Biochemist: How does a small helical binder grip a site made mostly of loops, where nonpolar side chains lie among charges and exposed backbone? The target is a mandelate racemase/muconate lactonizing enzyme C-terminal domain-containing protein from Alphaproteobacteria.

Target sequence: MTGDTSIERIETWAVDLPLPGALSFGAFTVTARQYAAVRVVTEGGLVADCLGHTRRSPVDVAISDLLAPRLVGKNALETAARFEDMSLVSRATDEDGVIGRARSLLDICLWDLKAQARGAPLWKLLGGTSRKLRVALVEGYEIAGESEDDIAERLIARAGQGYRFFKLEAAHYCAAEPVRRILTRVRQAVPDAEFTCDLAWSWGTARQGLEAAEMWRDLGIAWIEDPMARTRIAEIGHLTRQSPVPVGVGDECTRARDLEALMDHAAIDVVRVDATTIGGIGPALSLAAKAKALNLRVSYHVNPEVHRHCVFASDAADHIEIFPADRPFDCSHILIERPAFDDIKDGHIEAPGTPGTGLKLKDDMLERYAYRHAVQKRA

Starting binder, 68 residues: MIEELLAAHGESPEALNAALDRLHERLPKSPANFPIRKAAREVQRAIAEGSDRVDELFDKVIRLMRES

Modelled complex:
């Protein structure tokens, strides 16, 4: 059986998915989403797929040229040993950034294979329990040409489907007043609606943020998300210590030490964790456990097919963030056979029963949208 | 409750920290509860740092809970 769990090959794709229209985040615009897709195949025929955002960085090349050669032929189920193999080879070139994302996707695949070999969903292998969790639905992105009223009506319509927790792209408006108007209108119709307000690192100072947070004080905001660059620890701390609204940070972070420093020194209220960027399953759960020990809120960043397993694995987090597959905001569902969005019922989601992560990528869609593809095999 | 916190504060910093952990478990994470939850974490940070502000910060927690 040990030979059956040896890694036979690792496949990678760099994928470019055009969006139907541009999405505005204030200072920048997104017209396409870029992913690295990874497939790890064992000699015995187990297959693990993973997908992660790249922002066009060469994550797939880091996998194919640096990491995969150290893994092929080795036992996929020895997840700690394989994590160390990847760390050793990346030490000289920095284990964060592009390489951090690359290691993360491979680590997730190996945990997926381990769970599959044990006949259990990953959340259960990790010692978790099933429960009914709220979906934080990323519905509040502007579709080109929509008014504030159009966006509010879309959120109200989703509340009719059982949703109560929404993410709004606040940086799009470049001002606090439009956000106040939208959320006020939504809460008039849905008094228990809660929101996250994504600032996409757009605020320049804590004072600017405090003015907005004061205006937003009673609008049901669960947190202001990523108010400014996360390296600005002191300025974030000036905001969080005075803000009447919780502040959350951490999206796109590849350095666990940076999130730890924010937790330790910036008085943040919510930590955003992403297993596809921070080093994989182990590092993500370790950060969540630290945050829970500090009584901080934990929120996992996108990738719900993987992150639902982290949420169900412990009580550190109490919701799952999902992009709706029926909107043009994040089209990763095009690549995925069974997106997590399809499992939502009445604004909630339960733990998946499929062994492993349950994430499976569509070969024909990978082939259609890939601008790079590589295969690493045993010699 | 307030009574549990008052008793734990009179007992030891370790007892107070444990009682505040239980407060975080019992108090919903809704935006309305954020001021109490934030103040509770400030007490716990002060305990961990050995700060002489623990009593002051604890009084804030109790005031906020009584006002809600």
């Amino acid at each position: 059986m040990t030979g059956d769990t040896s890694i036979e090959r690792i496949e990678t794709w760099a994928v470019d998915l055009p969006l139907p229209g541009a999405l505005s985040f204030g200072a920048f615009t997104v017209t396409a989403r870029q992913y690295a897709a990874v497939r790890v195949v064992t000699e015995g025929g187990l297959v693990a797929d993973c997908l992660g955002h790249t922002r066009r960085s060469p994550v797939d090349v880091a996998i194919s040229d640096l990491l995969a050669p150290r893994l092929v032929g080795k036992n996929a189920l020895e997840t700690a040993a394989r994590f160390e193999d990847m760390s050793l080879v990346s030490r000289a070139t920095d284990e964060d950034g592009v390489i951090g994302r690359a290691r993360s996707l491979l680590d997730i695949c190996l945990w997926d294979l381990k769970a599959q070999a044990r006949g259990a969903p990953l959340w259960k292998l990790l010692g978790g329990t099933s429960r009914k969790l709220r979906v934080a639905l990323v519905e509040g992105y502007e579709i080109a040409g929509e008014s504030e009223d159009d966006i509010a009506e879309r959120l109200i319509a989703r509340a009719g489907q059982g949703y109560r927790f929404f993410k709004l792209e606040a940086a799009h408006y470049c001002a606090a007043e439009p956000v106040r108007r939208i959320l006020t209108r939504v809460r008039q119709a849905v008094p228990d609606a809660e929101f996250t307000c994504d600032l996409a690192w757009s605020w320049g100072t804590a004072r600017q943020g405090l003015e907005a947070a004061e205006m937003w004080r009673d609008l049901g905001i669960a947190w202001i998300e990523d108010p400014m660059a996360r390296t600005r620890i002191a300025e974030i701390g000036h905001l969080t210590r005075q803000s009447p609204v919780p502040v959350g940070v951490g999206d796109e972070c590849t350095r666990a030490r940076d999130l730890e420093a924010l937790m330790d020194h910036a008085a943040i209220d919510v930590v955003r964790v992403d297993a596809t960027t921070i080093g994989g399953i182990g590092p993500a759960l370790s950060l969540a456990a630290k945050a829970k020990a500090l009584n901080l809120r934990v929120s996992y960043h996108v990738n719900p097919e993987v992150h639902r397993h982290c949420v169900f694995a412990s009580d550190a987090a109490d919701h799952i963030e999902i992009f709706p597959a029926d909107r043009p905001f994040d089209c990763s569902h095009i690549l995925i056979e069974r997106p997590a969005f399809d499992d939502i019922k009445d604004g909630h989601i339960e733990a998946p029963g499929t062994p492993g992560t349950g994430l499976k990528l569509k070969d024909d869609m990978l082939e259609r949208y890939a601008y790079r593809h590589a295969v690493q095999k045993r010699a | 409750m307030i009574e549990e916190l008052l008793a734990a504060h009179g007992e030891s910093p370790e007892a107070l920290n444990a009682a505040l952990d239980r407060l975080h478990e019992r108090l919903p994470k809704s935006p309305a509860n954020f001021p109490i939850r934030k103040a509770a974490r400030e007490v716990q940070r002060a305990i961990a740092e050995g700060s002489d502000r623990v009593d002051e910060l604890f009084d804030k927690v109790i005031r906020l809970m009584r006002e809600s």

Structural biologist: It has to cover the nonpolar surface while giving buried polar groups partners. All structures and binding effects here come from computation, not measurement.

Biochemist: Take binder helix 3. What about Q to F at position 44 and R to Y at 45?

Structural biologist: Predicted affinity falls sharply. Q44 hydrogen-bonds to target N295, and R45 to the backbone of target D264. Aromatic rings may be poor substitutes for these flexible polar groups, but the mutant has no reliable placement, so its contacts are unknown.

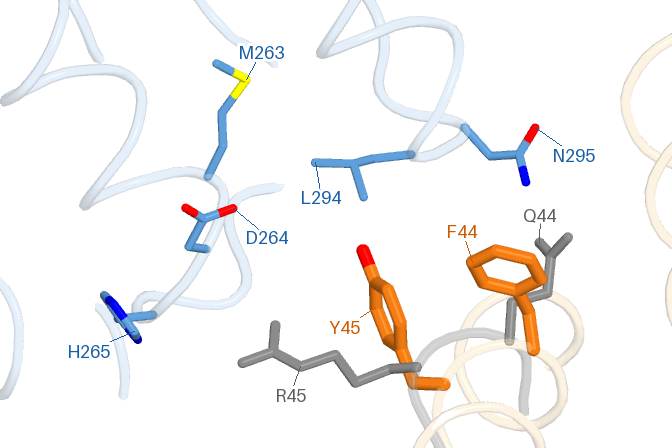
Changes Q44F and R45Y near target D264 and N295, with old side chains gray, new ones orange and target residues blue. In every panel, a dashed line is a polar contact in that particular model; the discussion ignores those that don't recur across predictions.

Biochemist: And E to A at position 14 with D to N at 21, both in helix 2?

Structural biologist: That is a predicted gain, and both changes enter the running best. Position 14 makes no lasting target contact either way, and N21 hydrogen-bonds to target N295 just as D21 does. The contacts don't explain the gain, though alanine generally favors helices.

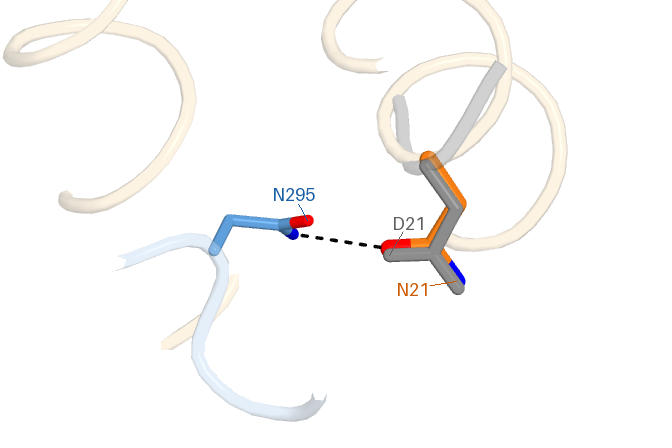
Change D21N beside target N295.

Biochemist: R to G at position 41 and R to Q at 45, in helix 3?

Structural biologist: The pair is expected to reduce affinity greatly. In the running best, R41 forms a salt bridge with target D269 and lies against target N295 and L296. Glycine removes that side chain and may loosen the helix, while glutamine shortens the reach from position 45. No dependable complex emerges.

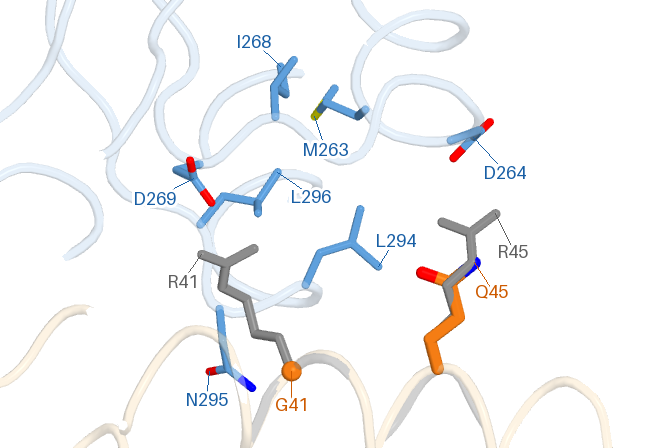
Changes R41G and R45Q, overlaid on the earlier pose, near target D264, D269 and N295.

Biochemist: In the same helix, P to Y at position 31 and Q to I at 44?

Structural biologist: This mutant is a much poorer predicted binder. P31 rests against target E194, G220 and I221. Tyrosine gives up I221 but adds hydrogen bonds to target R187 and E194. Isoleucine cannot hydrogen-bond through its side chain and only grazes target N295. Binder F34 also loses target P244, and binder K38 its bond to the target A267 backbone, so the new bonds may come at the cost of overall fit.

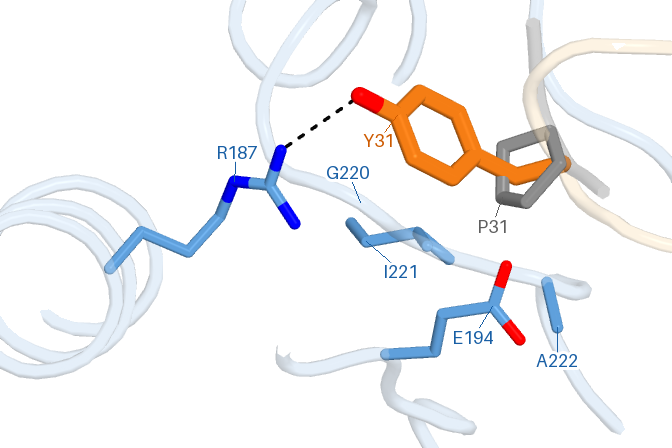
Change P31Y among target R187, E194 and G220.

Biochemist: What of N to D at position 21 and E to K at 25, in helix 2, with K to F at 29 in the following loop?

Structural biologist: Predicted affinity rises, making this the running best. The restored D21 still bonds to target N295. E25 has a salt bridge with target K292 but sits near the like charge of target D315, whereas K25 has no steady partner. K29 lies against target R297, and phenylalanine extends that contact to target L296. Binder K38 settles against target D269, while binder P31 loses target I221. Better nonpolar contact and less repulsion could both help, but this mutant cannot separate them.

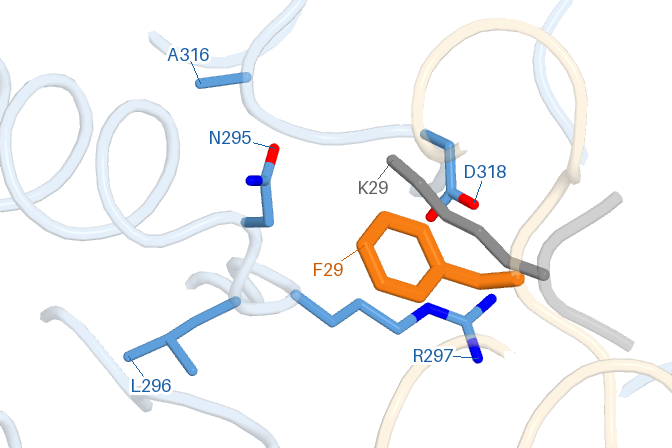
Change K29F beside target L296 and R297.

Biochemist: Now helix 3: P to L at position 31, F to M at 34 and R to W at 41?

Structural biologist: A large predicted loss. F34 normally covers target P244, V245, P246 and D269, and flexible methionine may fill that surface less well. Tryptophan replaces the charge facing target D269 with bulk, and leucine enlarges position 31. The mutant's position on the target is uncertain, so these are inferences.

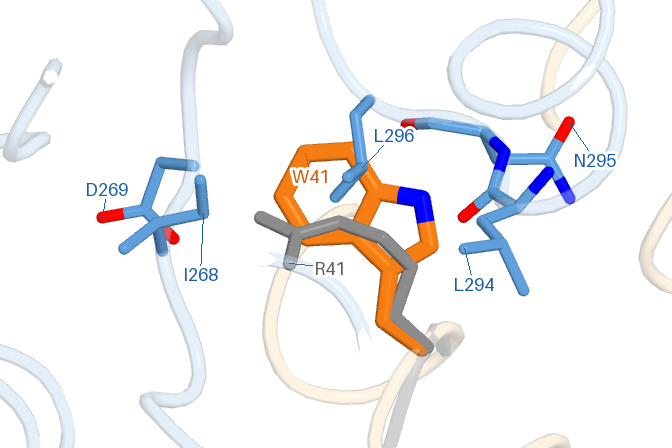
Change R41W, overlaid on the earlier pose, near target D269, N295 and L296.

Biochemist: P to E at position 31, F to M at 34 and K to N at 38, along that helix?

Structural biologist: Predicted affinity drops steeply, with no trustworthy arrangement. K38 pairs with target D269 and bonds to the backbone of target T240 and A267. Asparagine is neutral and probably too short for that. Glutamate could also be repelled by target E194, and the ring at binder position 34 is gone.

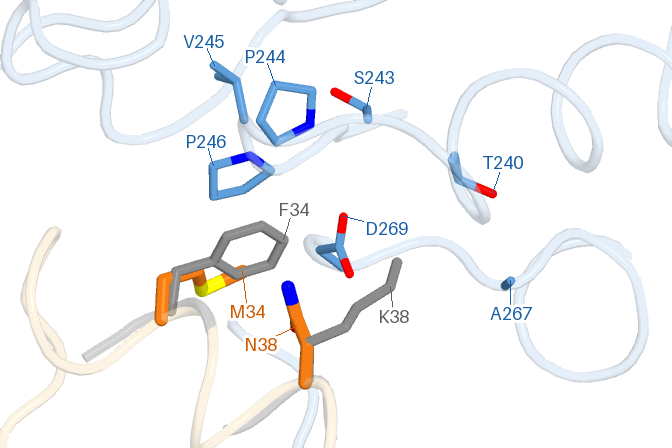
Changes F34M and K38N, overlaid on the earlier pose, near target T240, P246, A267 and D269.

Biochemist: F to Y at position 29 and S to T at 30, in the loop, with R to E at 45?

Structural biologist: These are expected to reduce affinity substantially. Tyrosine adds a hydroxyl to the ring that meets target L296 and R297. S30 only brushes target E194, and R45 by now only brushes target M263. Charge reversal near target D264 might hurt, but without a credible complex the cause stays open.

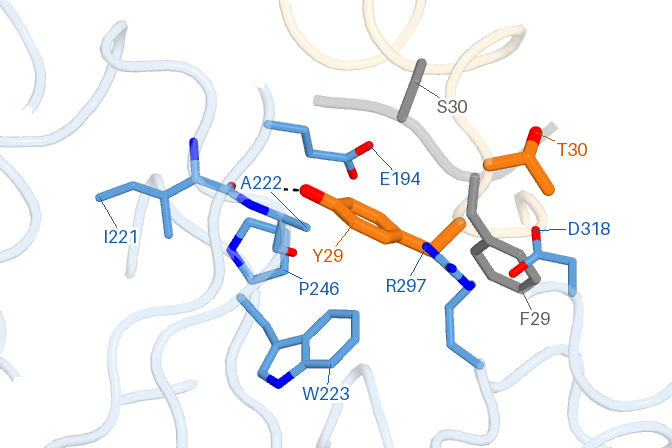
Changes F29Y and S30T near target E194 and R297.

Biochemist: F to Y at position 29 with F to W at 34?

Structural biologist: The result is a far poorer predicted binder. Y29 bonds to the backbone of target R297 but leaves target L296. W34 abandons the target P244–P246 stretch for E194, G220, I221 and A222, suggesting that it is too large for the original spot. Binder R41 gains contacts with target D269 and the N295 backbone, but binder P31 loses target G220, and binder K38 its bond to target A267.

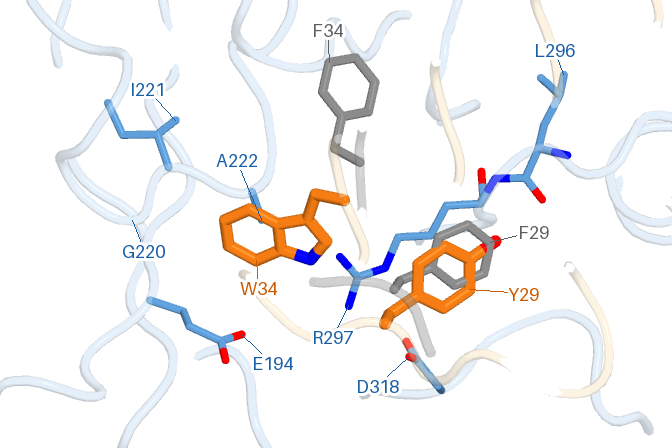
Changes F29Y and F34W near target E194, I221, L296 and R297.

Biochemist: L to E at position 6 in helix 1, R to V at 41 in helix 3, and E to A at 67 in helix 4?

Structural biologist: Predicted affinity is essentially unchanged, and the running best stays. Positions 6 and 67 have no stable target contacts before or after. Valine still touches target N295 but loses target L296 and the salt bridge to target D269. That bridge therefore looks dispensable, unless the other changes compensate.

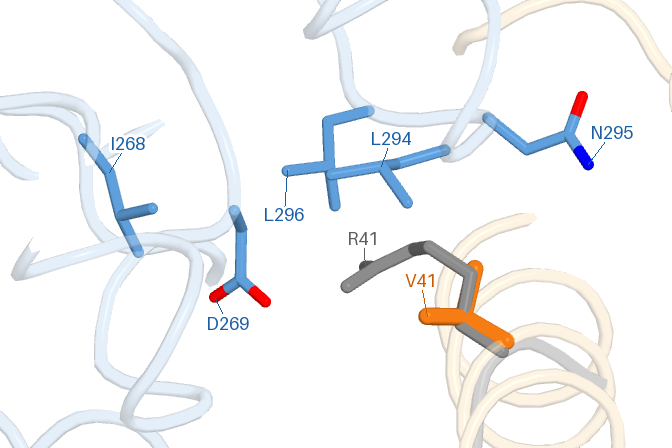
Change R41V near target D269, N295 and L296.

Biochemist: F to Y at position 29 and S to N at 30, plus R to S at 37 in helix 3?

Structural biologist: Another large predicted loss, with the binding geometry unresolved. S30 and R37 have only marginal contacts, with target E194 and N295 respectively. Every mutant with Y29 fares badly, perhaps because its hydroxyl suits target L296 poorly, though that change never appears alone.

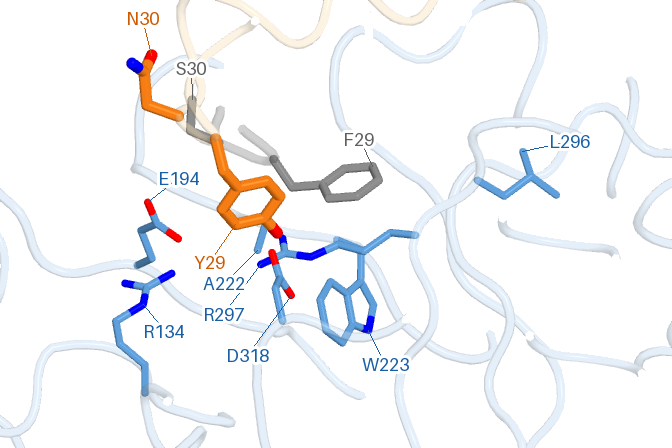
Changes F29Y and S30N, overlaid on the earlier pose, near target E194, L296 and R297.

Biochemist: D to Q at position 21, S to N at 30 and R to H at 41?

Structural biologist: Predicted affinity falls a long way, and the placement is unreliable. Longer glutamine may misalign the bond to target N295, and asparagine may disturb the binder's loop. Histidine probably cannot keep the bridge to target D269, but the valine mutant suggests that alone is not the explanation.

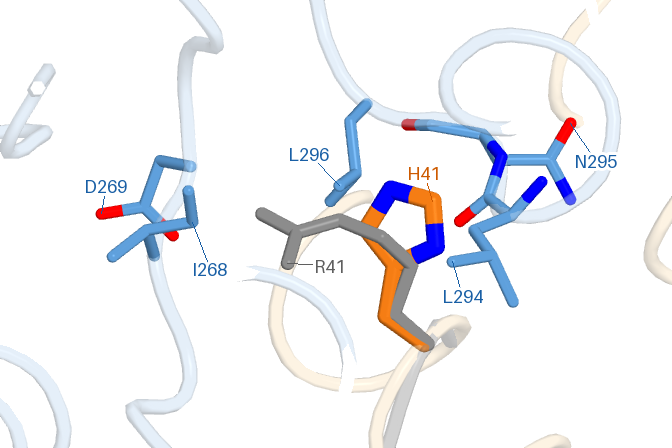
Change R41H, overlaid on the earlier pose, near target D269, N295 and L296.

Biochemist: S to N at position 30 with F to L at 34?

Structural biologist: This too is a much poorer predicted binder, with no convincing complex. Leucine is nonpolar but lacks the flat face that F34 presents to target P244–P246. Asparagine at 30 also recurs in large losses, so either change could be responsible.

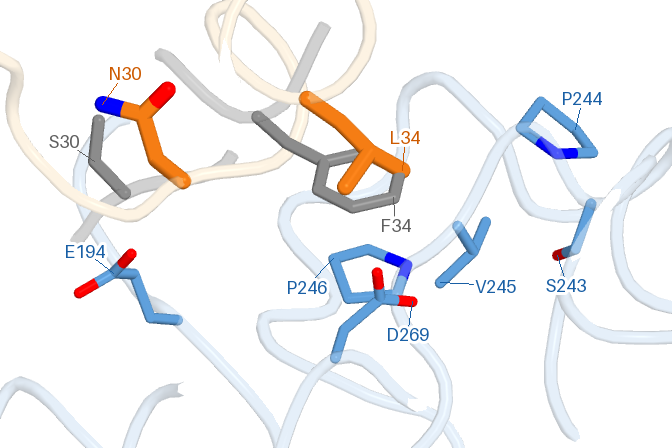
Changes S30N and F34L near target E194 and P244–P246.

Biochemist: P to L at position 31 and R to K at 37?

Structural biologist: They give a predicted loss, though a less severe one. Leucine keeps target G220 and trades target E194 for I221 and P246, while lysine loses the faint contact with target N295. Binder R41 gains a bond to that residue's backbone, but binder F34 loses target P244. The larger residue at 31 may be displacing the ring.

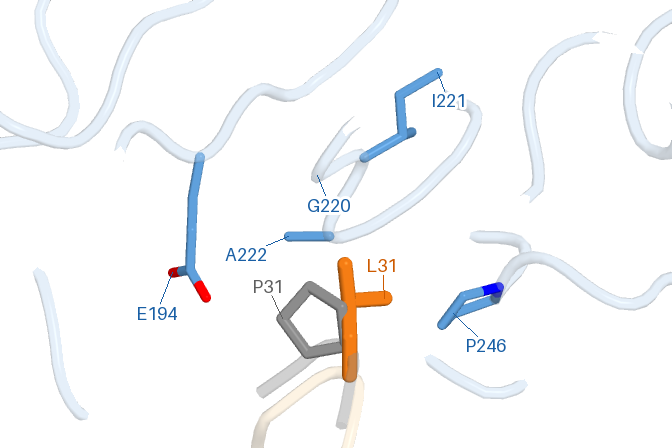
Change P31L near target E194, G220, I221 and P246.

Biochemist: Which design is best overall?

Structural biologist: The one carrying E to A at position 14, E to K at 25 and K to F at 29. It is a far better predicted binder than the start, with a confidently modelled interface.

Its sequence: MIEELLAAHGESPAALNAALDRLHKRLPFSPANFPIRKAAREVQRAIAEGSDRVDELFDKVIRLMRES

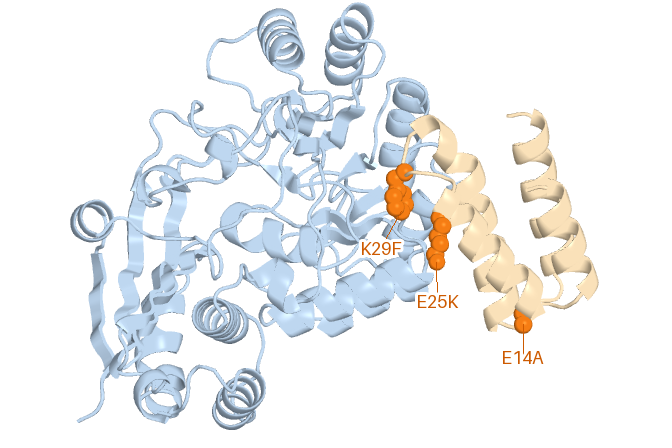
The whole final complex, with the target pale blue, the binder pale orange and side chains that differ from the start as orange spheres.

Biochemist: So what does this target want from a binder?

Structural biologist: The predictions favor phenylalanine at binder position 34 over target P244–P246, another at 29 against target L296 and R297, and compact proline at 31. They favor a long cation at 38, reaching target D269 and nearby backbone. Around target N295, they keep binder H24 in contact, with hydrogen bonds from aspartate or asparagine at 21 and glutamine at 44. Position 41 appears to accept arginine or valine.

They disfavor mutants with larger residues at 30 or 31, tyrosine at 29, any tested replacement of F34 or K38, or nonpolar residues at 44. Since these changes all come in combinations, each individual preference remains an inference.